# An antibody Fv against nucleoside 2-deoxyribosyltransferase, change by change

The target is nucleoside 2-deoxyribosyltransferase: MSKIFIICPVRNASEESNAYIRGYVERLEERGHKVHWPMRDTKQDDPTGGLMVCRDNFEAILAADEVHIFWDPESRGSRFDGGMLFALLRLGYRKKIVFINDVRPTPGKSFENIFLAIAGGFDLSR

The starting Fv, numbered sequentially along each chain: VH: EVQLVESGGGLVQPGGSLRLSCAASGFTFSIYRMNWVRQAPGKGLEWVGQIKMKLDNYTTHYAESVKGRFTISRDDSKNSLYLQMNSLKTEDTAVYYCAREEGGVGGSDYWGQGTTVTVSS VL: DIVMTQTPLSLSVTPGQPASISCKSSQSLLSYQGRTRLNWVLQKPGQSPQRLIYEASNLASGVPDRFSGSGSGTDFTLKISRVEAEDVGVYYCMQSLEGTTFGQGTKLEIK

Backbone model:
């Protein structure tokens, strides 16, 4: 059984993507995994302008064995969470990275290319 | 409980048409991709095609052996999957299964009981 | 098309003995998304198929732990540590990376 953190959109999430992610999380929990899904599990009412949300998500990422990503390039929160994950991986923390949706490489530089490479086995800690 | 029930199978002449249905219950149908898989008498399993979800704009994909002749559709309001088969050939004779594809993981996780299509003179 | 090749195509096993089935794909089944798109499916006599293993090594719900899957890339193995009478049927490996392709099937019988 693994602890799993979900990187996903929150503020601008579509009804369809939320339903899909909810179904995905339910299937993980039925298999006995412990899932941190920020829309459900991180207090979103944050009078600090987002500092508490980011701190709480960081602690959840740090505790996770795996990070599963529903990637939406329009989600600023997902990019921030991706940056925190990148730092942990660079420092030598071990996390399994997989995508929930069909994400393709882009031309040039992108978060997509970075996390697709890591999901494909690139060792960021070296 | 997850259930998938195929119907619409029967005997049809070569060149004919047939429409199969698959009724889904016990799960949120709209967030699963759906597959059709067939099995000719005494043979192994052969994938026919897939339809994705609304999130994926209902994109479809087909095995080369059926492309242009078969059309997969779904109606999420009726929890139903369909296979329209046109220009049927004797080699299309098979048991046809519908199968749901687990989101994010891929591959079929629950299968129906199948419906039999026989294409002969 | 990704070709899936199973060996052996037939097994006859004494109850209580182990069984092993090999599956090779014509290309790597590791997706861009970091998932290995290899599944194992069992079709018992007169029944529809049922999933045994997903993502190469994860047991599906309700599958006994005497079943195990291993492998990566292009080479995969299904093992049964102790074959029981209820295990008879045809075993298929199945890729879900590009469309779906099944292996030829391995018929397991009790000797």
């Amino acid at each position: 059984m693994s602890k799993i953190f979900i990187i996903c959109p929150v503020r601008n999430a579509s009804e369809e993507s939320n339903a899909y992610i909810r179904g995905y999380v339910e299937r993980l929990e039925e298999r006995g995994h412990k899932v941190h899904w920020p829309m459900r599990d991180t207090k979103q009412d944050d009078p600090t302008g987002g500092l508490m949300v980011c701190r709480d998500n960081f602690e959840a990422i740090l505790a996770a064995d795996e990070v599963h990503i529903f990637w939406d390039p329009e989600s600023r929160g997902s990019r921030f969470d991706g940056g925190m994950l990148f730092a942990l991986l660079r420092l030598g923390y071990r996390k399994k990275i997989v995508f929930i949706n069909d994400v393709r490489p882009t031309p040039g530089k992108s978060f997509e290319n970075i996390f697709l490479a890591i999901a494909g086995g690139f060792d960021l800690s070296r | 409980e997850v259930q998938l029930v195929e119907s619409g199978g029967g005997l049809v002449q070569p060149g004919g048409s047939l429409r199969l249905s698959c009724a889904a219950s016990g799960f949120t149908f709209s967030i699963y991709r759906m597959n059709w898989v067939r099995q000719a008498p005494g043979k192994g399993l052969e994938w026919v095609g897939q339809i994705k979800m609304k999130l994926d704009n209902y994109t479809t994909h087909y095995a080369e052996s059926v492309k242009g002749r078969f059309t997969i559709s779904r109606d999420d309001s009726k929890n139903s999957l369909y296979l329209q088969m046109n220009s049927l050939k004797t080699e299309d004779t098979a048991v046809y299964y519908c199968a749901r594809e687990e989101g994010g993981v891929g591959g079929s996780d629950y299968w129906g009981q199948g419906t039999t299509v026989t294409v002969s003179s | 098309d990704i070709v899936m090749t199973q060996t052996p195509l037939s097994l006859s096993v004494t109850p209580g003995q182990p069984a092993s089935i090999s599956c090779k794909s014509s290309q790597s089944l590791l997706s861009y998304q970091g998932r290995t798109r290899l599944n194992w499916v069992l079709q018992k006599p007169g029944q529809s198929p049922q999933r045994l293993i997903y993502e190469a090594s994860n047991l599906a719900s309700g599958v006994p732990d005497r079943f195990s899957g291993s492998g990566s890339g292009t080479d995969f193995t299904l093992k049964i540590s102790r074959v029981e009478a209820e295990d008879v049927g045809v075993y298929y490996c199945m890729q879900s990376l590009e469309g779906t392709t099944f292996g030829q099937g391995t018929k397991l019988e009790i000797k």

All structures and binding outcomes here are computed predictions, not measurements.

## Trial 1: light R35E

The light R35E variant is predicted to be a far worse binder than the starting design, which remains the running best. Light R35, in CDR-L1, hydrogen-bonds to target Y24 and the backbone of target F99, and lies against target Y24 and V98. Glutamate is shorter, has the opposite charge and cannot donate hydrogen bonds through its side chain, so it probably cannot fill this role. The variant has no reliable predicted pose, so this inference rests on the old contacts alone.

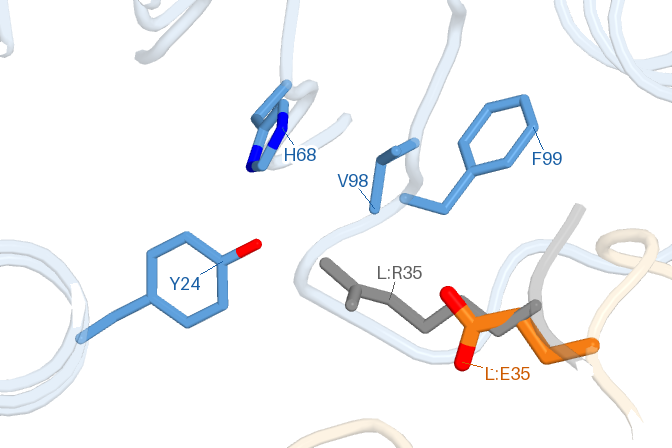
Light R35E beside target Y24, H68, V98 and F99, with the old side chain in gray, the new one in orange and target residues in blue. Throughout, dashed lines are the polar contacts of just the one model drawn; the text goes by what most predictions agree on, which may be fewer bonds.

## Trial 2: heavy K54M, light L30Q and light Y54S

Here the changes are heavy K54M, light L30Q and light Y54S, and predicted binding worsens sharply. In the running best, heavy K54 in CDR-H2 rests against target E16 and forms a salt bridge with it. Light Y54, a framework residue, packs against and hydrogen-bonds to target R31, while light L30 in CDR-L1 only grazes target G120.

Methionine lacks the charge for a salt bridge, and serine lacks the reach of tyrosine. Either loss could matter, but the variant cannot be placed with confidence and the effects cannot be separated. None of the changes is kept.

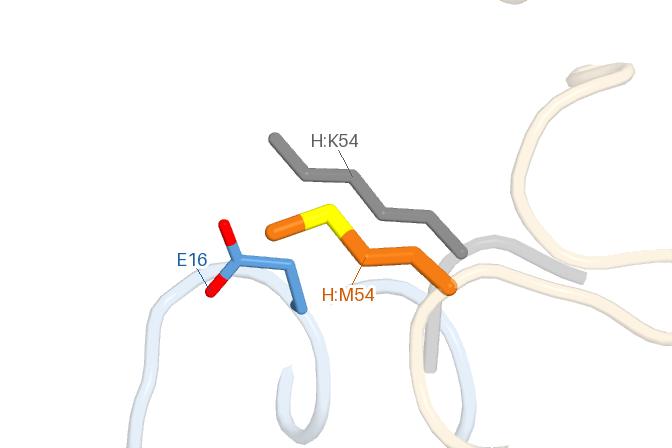
Heavy K54M beside target E16.

## Trial 3: heavy R33H, heavy E102D and light Q33F

Once heavy R33H, heavy E102D and light Q33F are made, the modelled interaction is severely undermined. Beforehand, heavy R33 in CDR-H1 forms a salt bridge with target D102, and heavy E102 in CDR-H3 pairs with target R27 and R31. Light Q33 in CDR-L1 sits against target F99 and hydrogen-bonds to the backbones of target F99 and V103.

Histidine is mostly neutral, aspartate holds its charge on a shorter arm, and phenylalanine has no polar side-chain group. Each could disrupt a polar contact, although no dependable pose shows which does. The starting design stays.

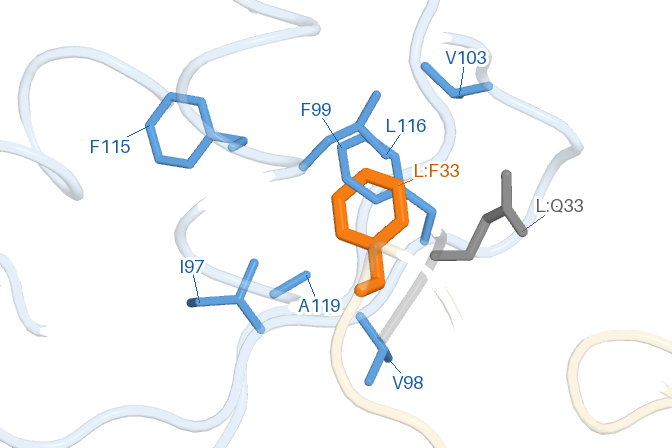
Light Q33F, laid onto the earlier design's pose, near target residues including V98, F99, V103 and L116.

## Trial 4: light Y32W

With light Y32W, the binder is expected to bind the target far less avidly, and the change is dropped. The tyrosine, in CDR-L1, leans on target P105, a common pairing of an aromatic ring with proline. Tryptophan is also aromatic, yet the variant finds no convincing position on the target. Its larger ring may not fit, but the contacts do not explain so large a loss.

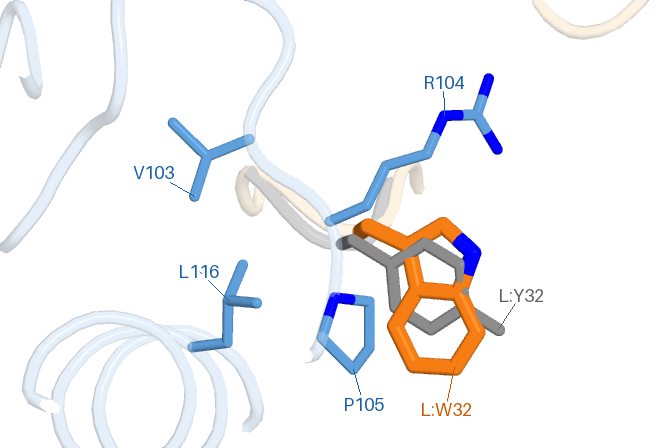
Light Y32W beside target V103, R104, P105 and L116.

## Trial 5: heavy G103P

In the prediction, the heavy G103P variant looks like a far better binder than the running best, and it takes over. The glycine, in CDR-H3, only brushes target Y20, Y24 and R27, whereas proline packs against target Y20. Proline also restricts the backbone, so it may hold the loop in a shape suited to binding while adding nonpolar surface. Heavy R100 now lies near target R27, placing like charges together, but any cost appears to be outweighed.

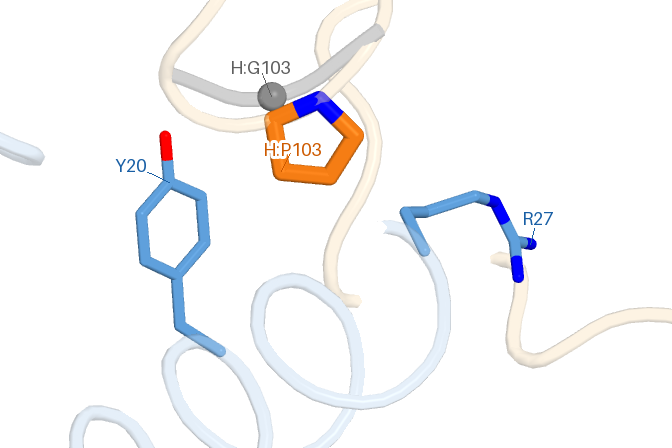
Heavy G103P beside target Y20 and R27.

## Trial 6: heavy L55Q

For heavy L55Q, computed binding worsens relative to the running best, so leucine stays. Heavy L55, in CDR-H2, nestles against target E16, S17, Y20 and F70. Glutamine merely skims the first three and loses F70, and its polar amide is probably a poor match for this partly aromatic patch. Heavy K54 also stops packing against target E16. A close approach between the negative charges of heavy D56 and target D102 disappears too, evidently without making up the difference.

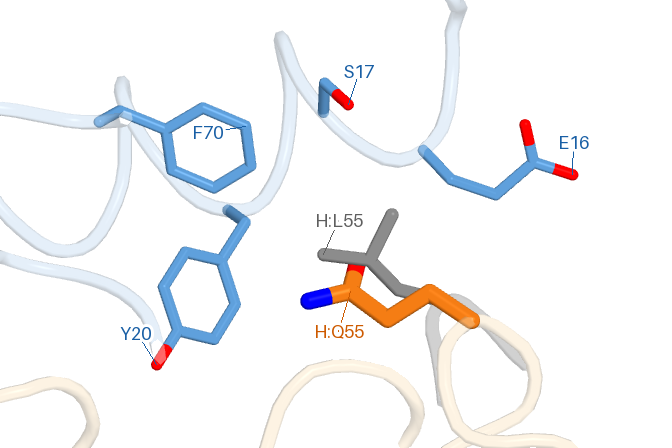
Heavy L55Q beside target E16, S17, Y20 and F70.

## Trial 7: heavy S30R

Once heavy S30R is made, the predicted interaction is strengthened. The serine, in CDR-H1, has no consistent contact with the target, while arginine forms a salt bridge with target E16. A long, positive side chain seems able to cross a gap that serine cannot, giving this acidic helix residue another partner alongside heavy K54. The running best now carries heavy S30R and G103P.

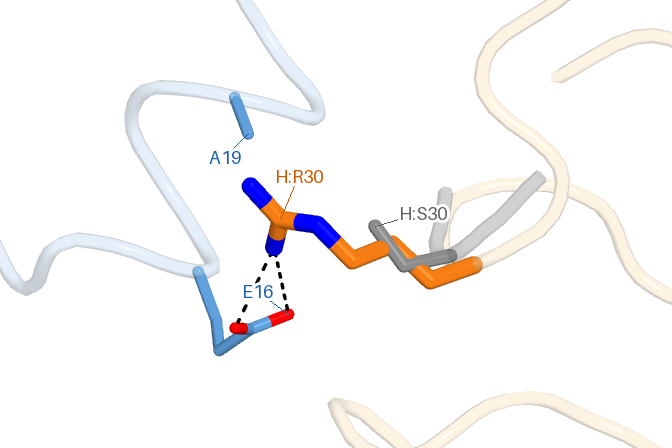
Heavy S30R beside target E16 and A19.

## Trial 8: heavy L55S

With heavy L55S, the binder is predicted to hold the target less tightly, and the running best is unchanged. Where leucine covers target E16, S17, Y20 and F70, serine makes no lasting contact. Heavy K52 also loses its salt bridge to target D102, and heavy K54 its packing against target E16. Since both a long and a short polar replacement fare worse, leucine's nonpolar bulk probably fills this patch and helps seat the surrounding loop.

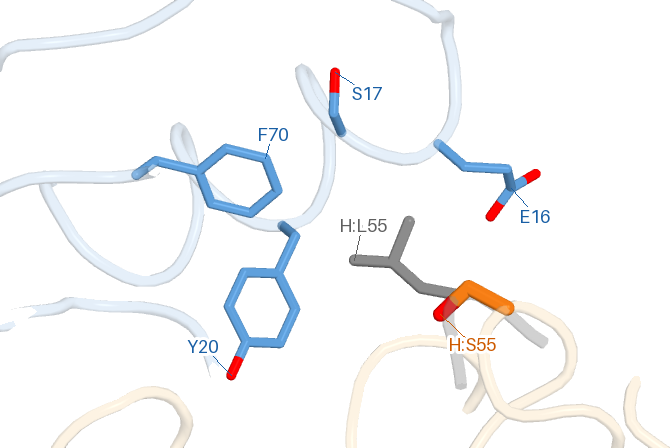
Heavy L55S beside target E16, S17, Y20 and F70.

## Trial 9: heavy G104K

As modelled, the heavy G104K variant looks like a much worse binder than the running best and is set aside. Heavy G104, in CDR-H3, hydrogen-bonds to target Y20 through its backbone. Lysine could in principle make the same bond, but the variant yields no trustworthy pose. There may be no room for a long, charged side chain, or the loop may need backbone angles that glycine adopts most easily.

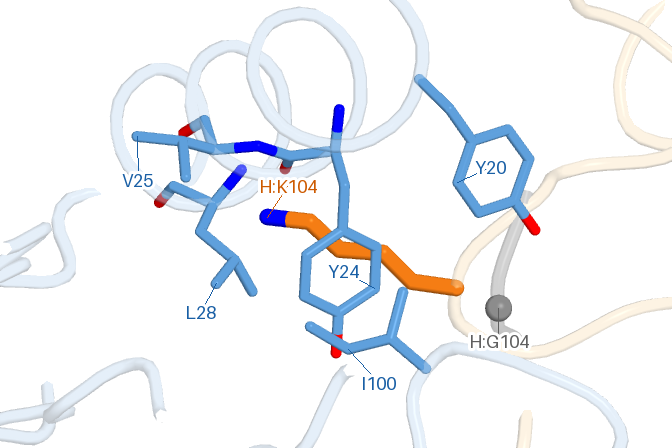
Heavy G104K, laid onto the earlier design's pose, near target Y20, Y24, V25, L28 and I100.

## Trial 10: heavy G104S

This time the change is heavy G104S, and predicted binding worsens greatly. Serine keeps the backbone hydrogen bond to target Y20, adds packing against target Y24 and I100, and hydrogen-bonds to the backbones of target F99 and I100.

Elsewhere, however, heavy E102 loses both its packing and its salt bridge with target R27, and heavy K52 loses its salt bridge with target D102. Even a small side chain here seems to shift how the binder sits, which is why new local contacts must be weighed against the whole interface. Glycine stays.

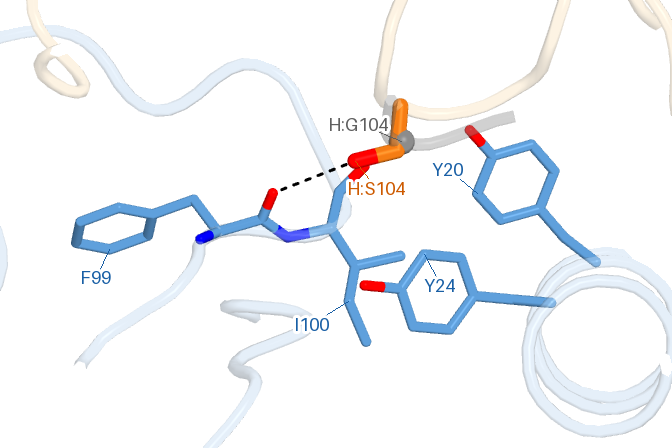
Heavy G104S beside target Y20, Y24, F99 and I100.

## Trial 11: light Q33L

Once light Q33L is made, the computed interaction is badly undermined, so glutamine is retained. Leucine preserves the backbone-to-backbone hydrogen bond with target F99 and still packs against that residue. It also packs against target V103, but the hydrogen bond to the V103 backbone is gone. The likely lesson is that this stretch of target backbone needs a polar partner, which nonpolar contact cannot replace. Phenylalanine in trial 3 fits that reading, though it comes with other changes.

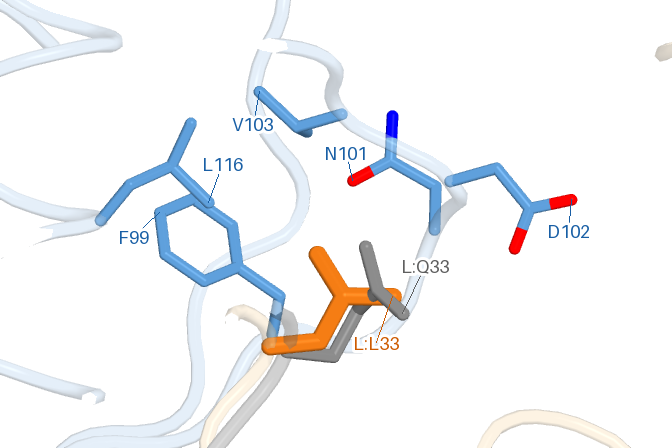
Light Q33L beside target F99, N101, D102, V103 and L116.

## Trial 12: heavy M53I, light S96T and light E98R

With heavy M53I, light S96T and light E98R, the binder is expected to bind more avidly, and all three join the running best. At heavy position 53 in CDR-H2, isoleucine packs against target Y20, as methionine does. The two light positions, in CDR-L3, make no persistent target contact before or after. The stiffer, branched isoleucine might suit the ring better, or the light changes might act indirectly. The contacts do not explain the gain, and no single change can take the credit.

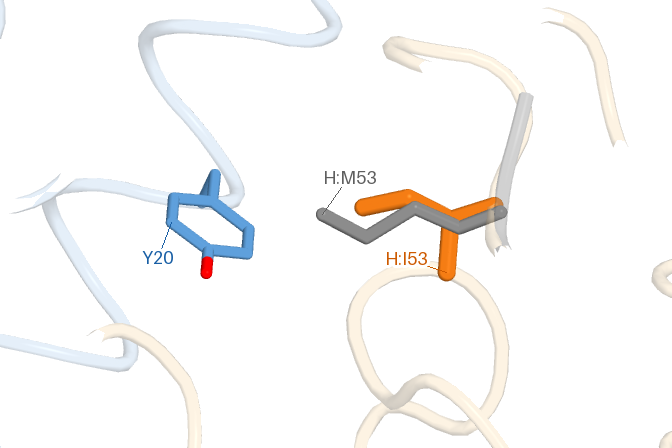
Heavy M53I beside target Y20.

## Trial 13: heavy Y32F, heavy G104L and light Y54R

The variant with heavy Y32F, heavy G104L and light Y54R is predicted to be a far poorer binder than the running best and is not kept. Heavy Y32 in CDR-H1 has only a glancing contact with target R27 by this stage, so its hydroxyl may matter little. Light Y54R replaces a partner of target R31 with a like charge, and heavy G104L adds bulk where lysine and serine each fare badly. The leucine alone might be enough, but the changes come together and the variant's pose is uncertain.

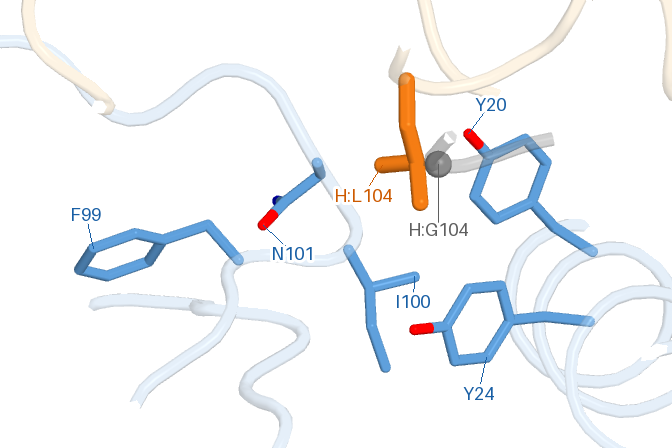
Heavy G104L beside target Y20, Y24, F99, I100 and N101.

## Trial 14: heavy K52N

In the case of heavy K52N, modelled binding worsens. The lysine, in CDR-H2, forms a salt bridge with target D102, whereas the shorter, neutral asparagine has no stable contact with the target. Heavy R33 also pairs with target D102 in the running best, but the lysine's contribution does not appear redundant, perhaps because negative heavy D56 lies close by. Lysine stays.

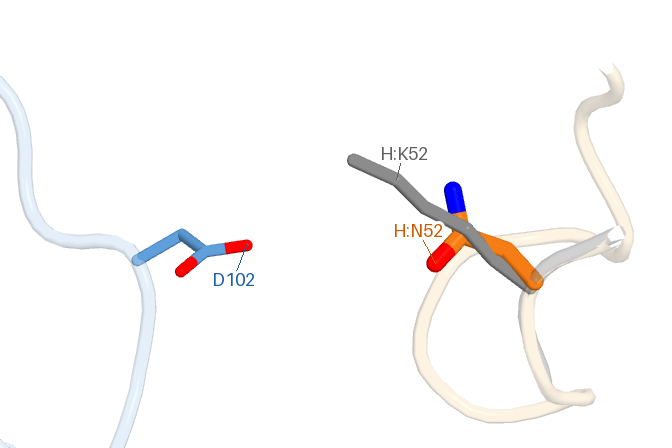
Heavy K52N beside target D102.

## Trial 15: heavy R30S, heavy P103Y and light R35N

Once heavy R30S, heavy P103Y and light R35N are made, the predicted interaction is greatly weakened, and the running best stands. Heavy R30S removes the arginine that pairs with target E16. Heavy P103Y swaps the compact proline against target Y20 for a bulky residue with a freer backbone. Light R35N probably leaves too short a side chain to span target Y24, V98 and F99. All are plausible costs, but no reliable pose emerges and their shares are unknown.

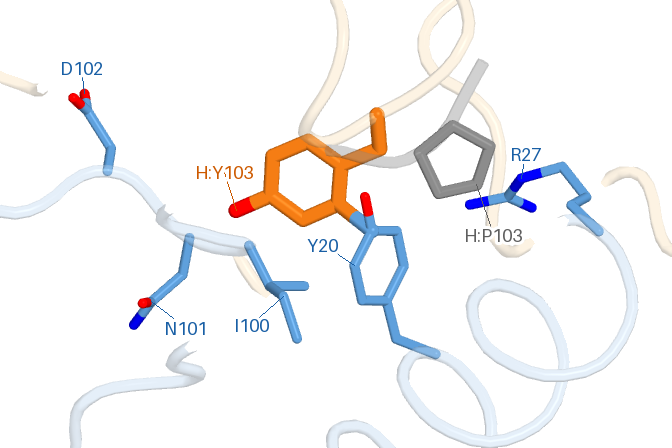
Heavy P103Y beside target Y20, R27, I100, N101 and D102.

## The final design and what this target wants

The overall best is the design from trial 12: VH: EVQLVESGGGLVQPGGSLRLSCAASGFTFRIYRMNWVRQAPGKGLEWVGQIKIKLDNYTTHYAESVKGRFTISRDDSKNSLYLQMNSLKTEDTAVYYCAREEPGVGGSDYWGQGTTVTVSS VL: DIVMTQTPLSLSVTPGQPASISCKSSQSLLSYQGRTRLNWVLQKPGQSPQRLIYEASNLASGVPDRFSGSGSGTDFTLKISRVEAEDVGVYYCMQTLRGTTFGQGTKLEIK

It carries heavy S30R, M53I and G103P with light S96T and E98R. Its interface is modelled with confidence, and it is predicted to bind far better than the start.

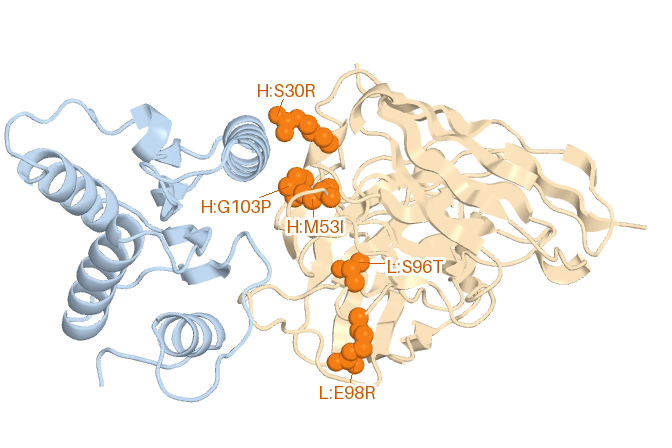
The whole final complex, with the target in pale blue, the binder in pale orange and the side chains that differ from the start as orange spheres.

Around target Y20, the predictions favor nonpolar side chains: heavy I31, I53, L55 and P103, with single changes supporting the last two. Next to the proline, they favor glycine at heavy position 104.

Around that patch they favor complementary charges. Heavy R30 and K54 meet target E16, heavy R33 and K52 meet target D102, and heavy E102 meets target R27 and R31. In the final model, heavy D109 also pairs with target R27, and light Y54 hydrogen-bonds to target R31. Of these binder residues, only heavy R30 and K52 are tested individually.

Along the target segment from V98 to P105, the predictions favor light R35 and Q33 as hydrogen-bonding partners for the backbone, and tyrosine over tryptophan at light position 32. They disfavor reversing the charge of light R35, making light Q33 nonpolar, making heavy L55 polar, or removing the charge of heavy K52. They also strongly disfavor a side chain at heavy position 104, even one that adds contacts of its own.